# Reading a nanobody interface with a ThiS family protein

The target is a ThiS family protein from unclassified Chloroflexota.

Target sequence: MNVLVEFAGISRVLTGVRDLPFSLEPGTSYRDLIRQLGTRFPALVGQVITPDGDALIPENKIALNGRRMIQESEMDTFPCEGDRLVLMSILAGG

Starting nanobody, numbered sequentially rather than by an antibody scheme: QVQLVESGGGSVQAGGSLRLSCAASGSTFSILAAGWFRQAPGKEREGVAALFPNFGETYYANSVKGRFTVSLDNAKNTVYLQMNSLKPEDTALYYCAAFVRLLDSDDPGEEYYYWGQGTQVTVSA

Co-folded model of the target and the binder:
Amino acid sequence: MNVLVEFAGISRVLTGVRDLPFSLEPGTSYRDLIRQLGTRFPALVGQVITPDGDALIPENKIALNGRRMIQESEMDTFPCEGDRLVLMSILAGG
Amino acid sequence: QVQLVESGGGSVQAGGSLRLSCAASGSTFSILAAGWFRQAPGKEREGVAALFPNFGETYYANSVKGRFTVSLDNAKNTVYLQMNSLKPEDTALYYCAAFVRLLDSDDPGEEYYYWGQGTQVTVSA
Repeated sequence: MNVLVEFAGISRVLTGVRDLPFSLEPGTSYRDLIRQLGTRFPALVGQVITPDGDALIPENKIALNGRRMIQESEMDTFPCEGDRLVLMSILAGG
Repeated sequence: QVQLVESGGGSVQAGGSLRLSCAASGSTFSILAAGWFRQAPGKEREGVAALFPNFGETYYANSVKGRFTVSLDNAKNTVYLQMNSLKPEDTALYYCAAFVRLLDSDDPGEEYYYWGQGTQVTVSA
């Protein structure tokens, strides 16, 4: 399954890229994706992603297909083939 | 180029109110997200409030929830922070930040993150 991850705000500075395609195993949740992003881009951990690596720091969001934000209650749900996911981070760490 | 200029800071007694403004000027742009963060001397930077206009969503830090309101006036390209029931703990330098899409650049749809220079808020006990 393929999704496109875009980086907006501080996450673009920390990763150095505008976007990156991700090939995900079946059953990869948003929480699993956050873990993979922290592994791929360690600079996000502690700034955009929590130190434990399994959640976003609360002011940071994932936007789905330019239409809505993924809520905390949805983190154990799954993206779909062809989804565009924007990691929106307006405020620096903490 | 976009510039963010904060205003509306000042000194106020505990329990008072202030309204901060963040005027965005320069190039033609759309605001994708905007917010306020603050930093007190000797403390780490703290996110205060954010809004995401295209999603109709806002964020507030727990320390300001119910007291502060963030809003956007699209016609004026101005982000506001209404601060009510102010406490001495709210004393800080307040910064506006915005993530914008430029509409008049050589590369249309370019997106940039900008910060202002800050406005001081001081709350006396």

Every structure and binding effect here is a model prediction, and experiments might show otherwise.

## The CDR2 side of the interface

Would changing Glu57 to Gln and Tyr59 to Asn give us a better binder than the starting design?

Result: No, a far worse one is predicted. In the starting design, our incumbent, Glu57 lies against target Met69 and hydrogen-bonds to target Gln71, while Tyr59 covers target Pro58 and Glu59. These CDR2 edits remove a charge and a broad ring, and the candidate has no reliable docked position. Either loss could be responsible.

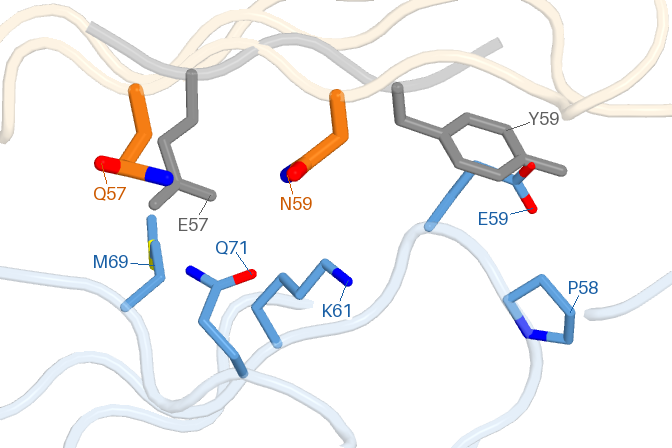
Tyr59 to Asn and Glu57 to Gln near target Pro58, Glu59, Lys61, Met69 and Gln71, with old side chains gray, new ones orange and target residues blue. The close-ups each come from a single predicted structure, whose polar contacts are dashed; the text goes by what most predictions agree on, which may be fewer bonds.

How does a candidate with Glu57 to Asp and Glu110 to Asp fare against the incumbent?

Result: It is predicted to fare better, and becomes the incumbent with both edits. Asp57 keeps the contact with target Met69 but trades the Gln71 hydrogen bond for a salt bridge to target Lys61, which the shorter acid may be better placed to reach. Position 110 in CDR3 has no steady contact before or after. Nearby, target Arg18 loses its salt bridge to binder Glu111 and gains a hydrogen bond to the backbone of binder Pro108. The Lys61 bridge is an attractive explanation, but neither edit is tested alone.

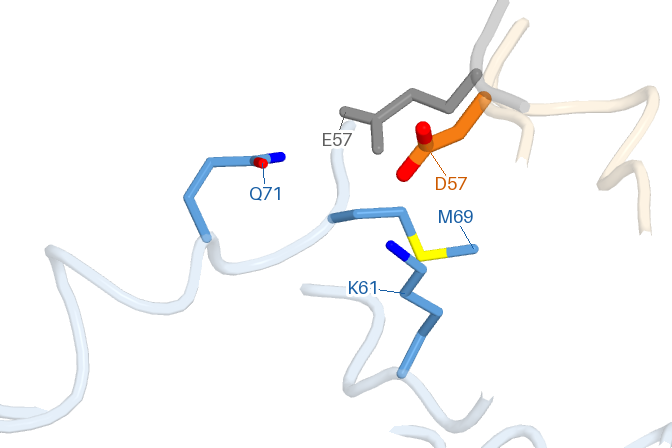
Glu57 to Asp beside target Lys61, Met69 and Gln71.

Do Asp57 to Glu and Phe99 to Arg reduce affinity for the target?

Result: Yes, predicted affinity drops sharply. No convincing complex forms. The first edit undoes the shortening that accompanied the Lys61 bridge, and the second puts a charge where a CDR3 ring rested on target Ala8 and Gly9. Since the starting design docks with Glu57, suspicion falls more on Arg99, whose charge seems ill suited to that small, uncharged patch.

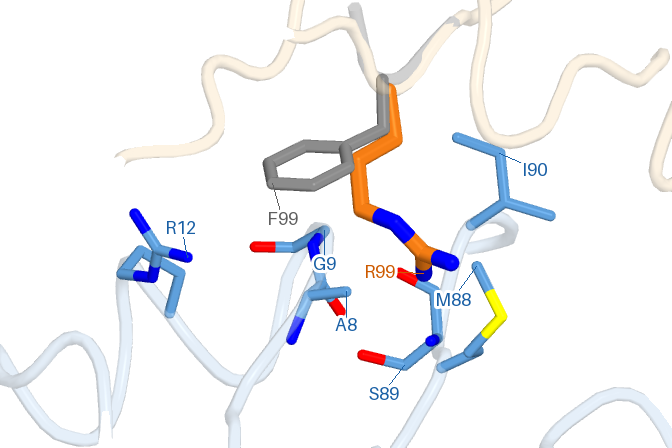
Phe99 to Arg, laid onto the earlier design's pose, near target Ala8, Gly9, Arg12 and Ile90.

Do Asp57 to Asn and Tyr59 to His improve complementarity at the interface?

Result: No, modelled binding worsens greatly. Asn resembles Asp in shape but cannot form a salt bridge with target Lys61. His is smaller and more polar than Tyr59, which in the incumbent touches target Leu91 as well as Pro58 and Glu59. The candidate finds no dependable pose, so even edits that look conservative can be costly together.

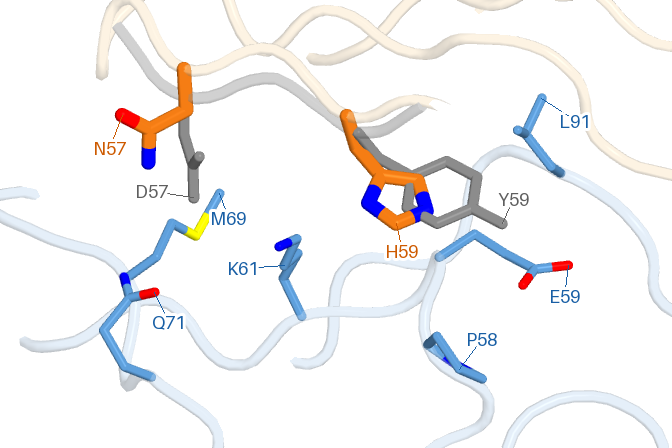
Tyr59 to His and Asp57 to Asn, laid onto the earlier design's pose, near target Pro58, Glu59, Lys61, Met69 and Leu91.

What would you expect Phe52 to Asp and Tyr59 to Ser to do to target engagement?

Result: Probably much weaker engagement, with no settled complex predicted. Phe52 in CDR2 lies against target Lys61, Met69, Met88 and Ile90. An acid might seem a good partner for the lysine, but the other three are hydrophobic. With Tyr59 also cut back, the likely problem is lost nonpolar surface.

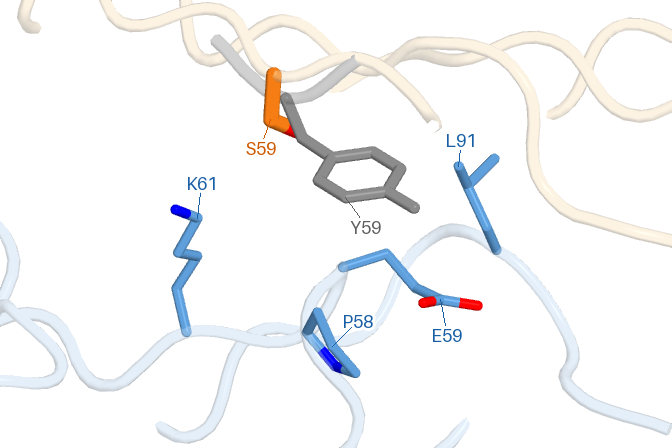
Tyr59 to Ser, laid onto the earlier design's pose, near target Pro58, Glu59, Lys61 and Leu91.

## Around the target's Ile90

Would Ala97 to Ile with Pro108 to Gln, both in CDR3, make a better binder?

Result: No, the prediction is a much worse one. Ala97 only grazes target Ile90, and the larger Ile merely brushes Ile90 and Leu91, so the extra bulk buys little. Gln108 makes faint contact with target Arg18 in place of the backbone hydrogen bond, and binder Glu44 loses its contact with target Gly94. Proline may have been holding the loop in a useful shape.

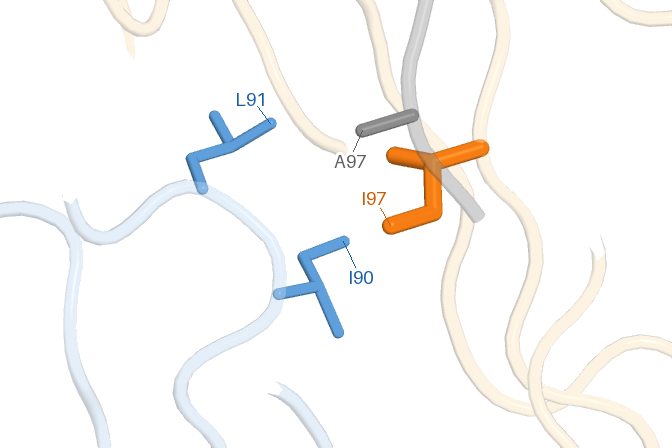
Ala97 to Ile beside target Ile90 and Leu91.

How does the pairing of Ala34 to Pro and Ala97 to Gly compare with the incumbent?

Result: It fares far worse in the prediction. Ala34 in CDR1 and Ala97 each touch target Ile90 only lightly, so lost contacts hardly explain why the candidate fails to dock reliably. Proline restricts the backbone and glycine loosens it, and either might disturb the structure supporting the binding loops.

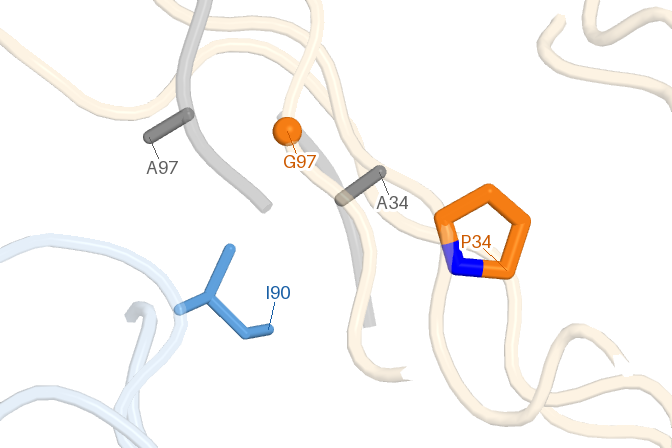
Ala34 to Pro and Ala97 to Gly beside target Ile90.

## The aromatic contacts

Do Phe52 to Ser and Tyr113 to Phe lower affinity?

Result: Yes, computed affinity falls steeply, and the binding pose is uncertain. Tyr113 in CDR3 sits against target Gly9, Ile10 and Ile90 and hydrogen-bonds to the Ile90 backbone. Phe retains the ring but lacks the hydroxyl that could supply that bond. Ser52 meanwhile gives up the ring facing target Met69 and Met88, so we cannot tell what the hydroxyl alone is worth.

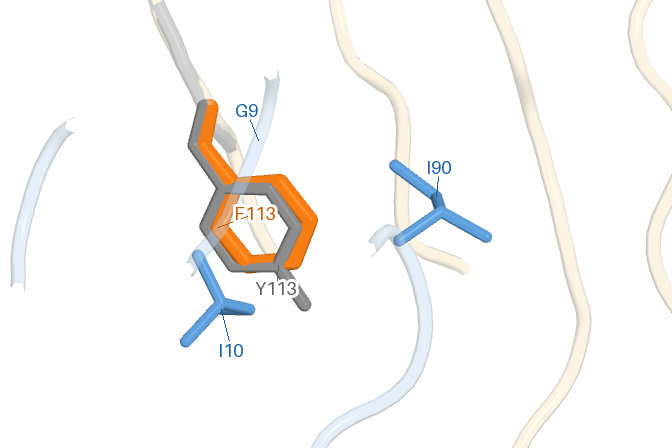
Tyr113 to Phe, laid onto the earlier design's pose, near target Gly9, Ile10 and Ile90.

Do Phe55 to Tyr and Tyr113 to Lys make the two surfaces fit better?

Result: No, predicted binding is much worse. Phe55 in CDR2 nestles against target Ala63, the stretch from Gly66 to Met69, and Met88, where an added hydroxyl may be hard to accommodate. Lys113 replaces a ring with a flexible, charged chain beside target Ile10 and Ile90. Either could explain the absence of a trustworthy pose.

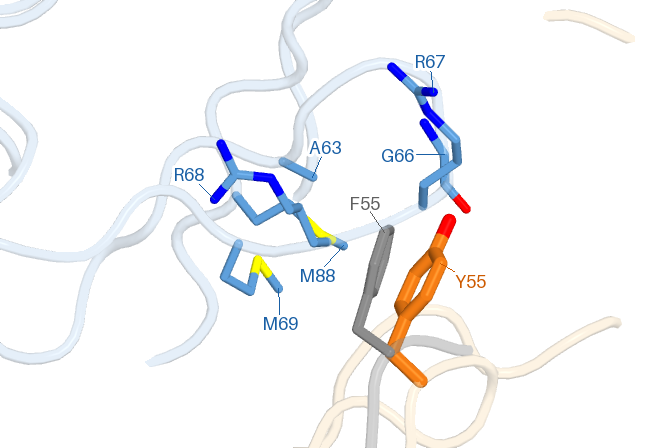
Phe55 to Tyr, laid onto the earlier design's pose, near target Ala63, Gly66 to Met69, and Met88.

What follows for engagement if we change Ala34 to Asn and Phe55 to Asn?

Result: Far weaker engagement is expected. A small amide is unlikely to cover the surface that Phe55 spans between target Ala63, Met69 and Met88. Asn34 also adds bulk and polarity near target Ile90. No reliable arrangement emerges to show which matters more.

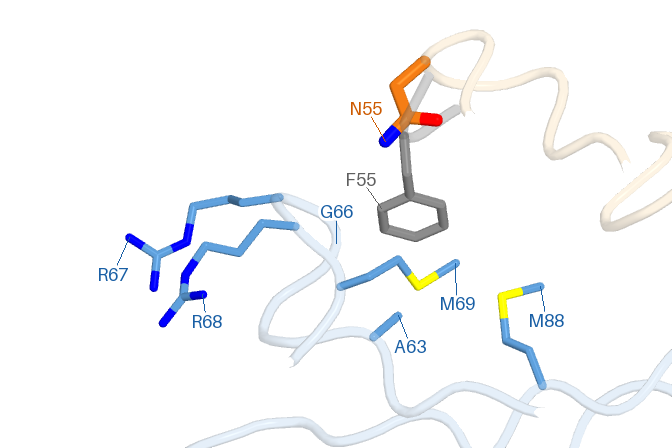
Phe55 to Asn, laid onto the earlier design's pose, near target Ala63, Gly66 to Met69, and Met88.

Would a candidate with Asp57 to Phe and Phe99 to Tyr be the better binder to order?

Result: No, it is modelled as far worse, with no clear binding position. Phe57 could in principle lie against target Met69, but it forfeits the Lys61 salt bridge. Tyr99 adds length and polarity to the ring on target Ala8 and Gly9, which may offer its hydroxyl no good partner.

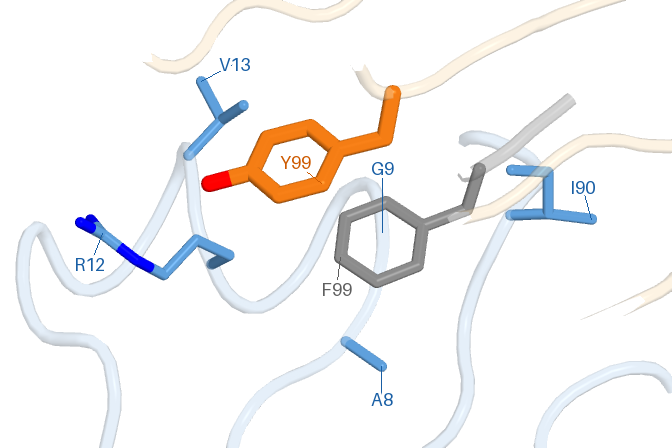
Phe99 to Tyr near target Ala8, Gly9, Arg12, Val13 and Ile90.

How does a candidate carrying Tyr59 to Arg and Ala98 to Asn fare?

Result: Much worse than the incumbent, by prediction. Arg59 might be expected to pair with target Glu59, but it sacrifices the ring against target Pro58 and Leu91 and brings positive charge near target Lys61. Asn98 replaces a small CDR3 residue that just reaches target Ile90. The docking is too uncertain to support any new pairing.

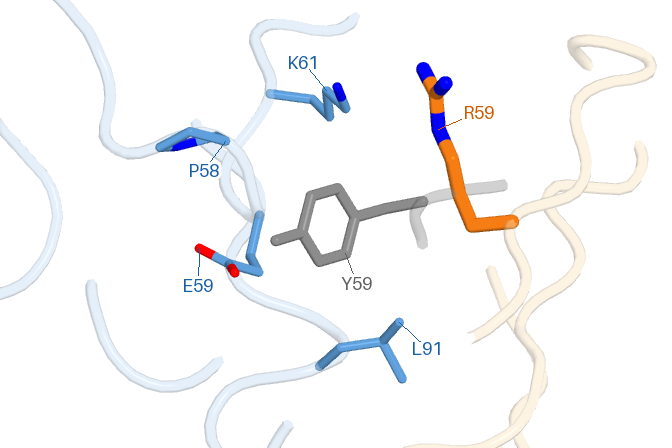
Tyr59 to Arg near target Pro58, Glu59, Lys61 and Leu91.

Do Phe52 to Trp and Phe99 to Leu weaken affinity?

Result: No, predicted affinity increases, and both edits pass into the new incumbent. Trp52 keeps target Lys61 and Met69 but gives up Met88 and Ile90. Leu99 picks up those same two residues, retaining target Ala8 and losing Gly9. The edits seem to divide the hydrophobic surface differently, and neither can take sole credit.

Elsewhere, binder Arg45 gains contact with target Ala92, and binder Ala50 with target Ile90. Target Arg18 exchanges its hydrogen bond to binder Pro108 for a salt bridge with binder Asp107.

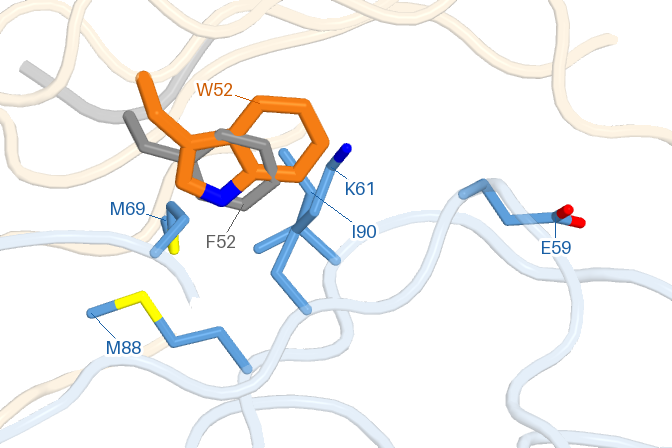
Phe52 to Trp near target Glu59, Lys61, Met69, Met88 and Ile90.

Do Gly35 to Asp and Tyr59 to Trp improve complementarity?

Result: No, computed binding deteriorates badly, and no pose is convincing. Gly35 in CDR1 lies just within reach of target Ile90 and Leu91, an unpromising place to bury an acid. Trp59 stays aromatic but may be too bulky against target Pro58 and Leu91. Every replacement of Tyr59 so far has come with a large loss, though always alongside another edit.

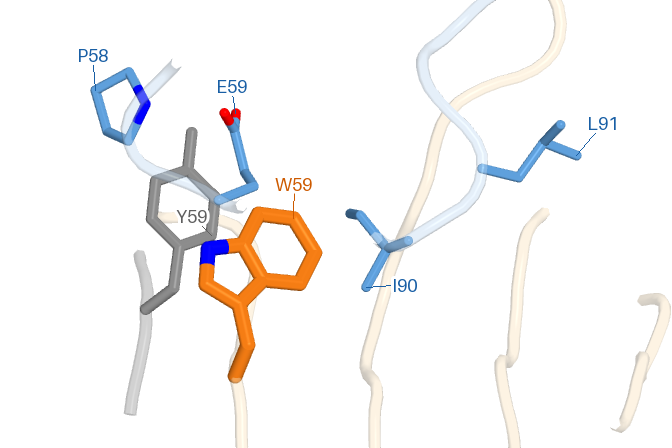
Tyr59 to Trp near target Pro58, Glu59, Ile90 and Leu91.

## Along the CDR2 and CDR3 loops

What do you predict for engagement after Thr58 to Ile and Leu99 to Ile?

Result: Probably weaker engagement, so the incumbent stays. Position 58 in CDR2 loses its light touch on target Lys61. Ile99 keeps target Ala8 and Ile90 but swaps Met88 for Gly9, perhaps because it branches closer to the backbone than Leu. Binder Trp52 gains target Glu59 and Ile90, and binder Ala97 settles onto Ile90, while the Arg45 and Ala50 contacts disappear. New contacts need not add up to a better interface.

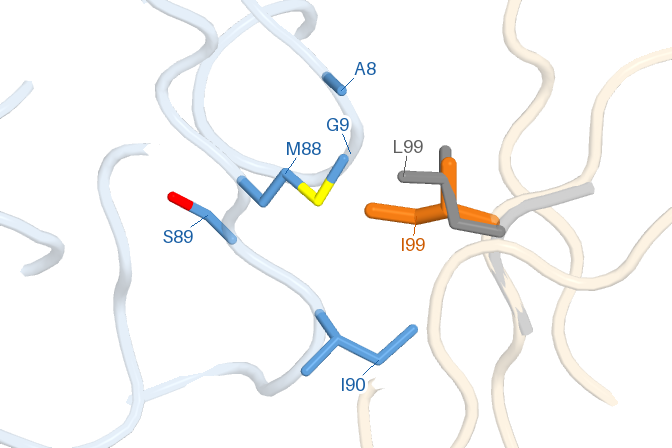
Leu99 to Ile near target Ala8, Gly9, Met88, Ser89 and Ile90.

Would Asn54 to Gly together with Gly56 to Asp give us a better binder?

Result: Yes, a better binder is predicted, and both edits are kept. Neither CDR2 position has a steady target contact before or after, and binder Ala50 even loses its contact with target Ile90, so the contacts do not explain the gain. Moving the glycine might let the loop present Phe55 more comfortably, but that is conjecture.

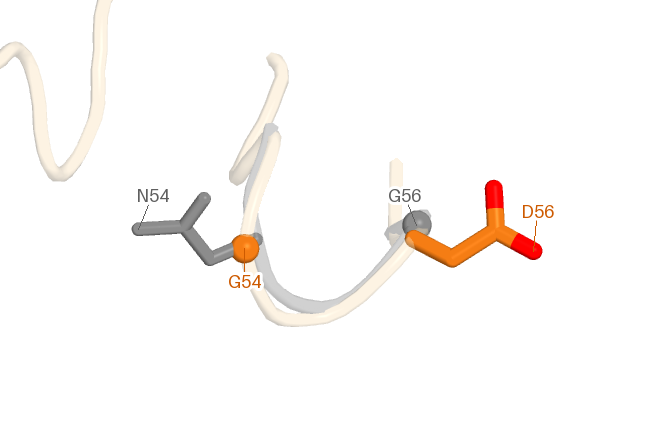
Asn54 to Gly and Gly56 to Asp, with no target residue close enough to be drawn.

## The interface as a whole

The best design overall carries Phe52 to Trp, Asn54 to Gly, Gly56 to Asp, Glu57 to Asp, Phe99 to Leu and Glu110 to Asp. It is predicted to bind far better than the starting design, with a confidently modelled interface.

Final sequence: QVQLVESGGGSVQAGGSLRLSCAASGSTFSILAAGWFRQAPGKEREGVAALWPGFDDTYYANSVKGRFTVSLDNAKNTVYLQMNSLKPEDTALYYCAALVRLLDSDDPGDEYYYWGQGTQVTVSA

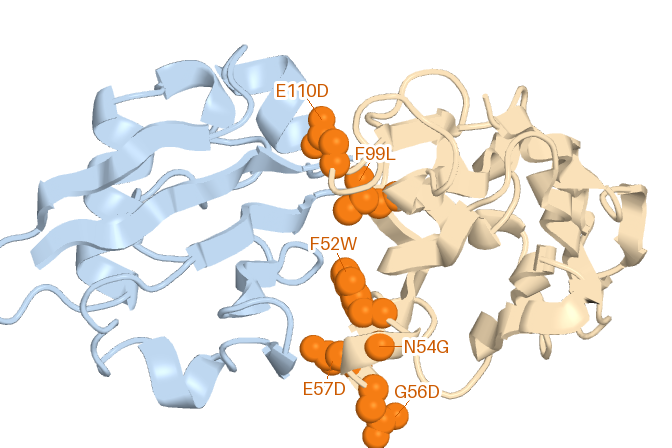
The whole final complex, with the target pale blue, the binder pale orange and side chains that differ from the start as orange spheres.

What, then, does this target want? The predictions favor nonpolar cover for its Met88, Ile90 and Leu91. Binder Leu99 reaches Met88 and Ile90, Ala33 and Tyr113 also meet Ile90, and Phe37, Ala50 and Tyr59 meet Leu91. Tyr113 additionally hydrogen-bonds to the Ile90 backbone, while framework Arg45 and the Gly47 backbone hold target Ala92.

In CDR2 they favor rings, with Trp52 and Phe55 around target Met69 and Tyr59 on target Pro58, plus a short acid at 57 for target Lys61. In CDR3, the acids Asp107, Asp110 and Glu111 between them pair with target Arg12, Arg18 and Arg84. The charge match is imperfect, since Asp110 and Glu111 lie near target Glu6, and binder Arg101 near target Arg84.

The predictions argue against replacing Phe55, Tyr59 or Tyr113, putting small polar residues at 52, removing the charge at 57, introducing polar groups at 99, or disturbing the small residues at 34, 35, 97 and 98. Because every candidate changes two positions, these cautions are inferences from pairs of edits.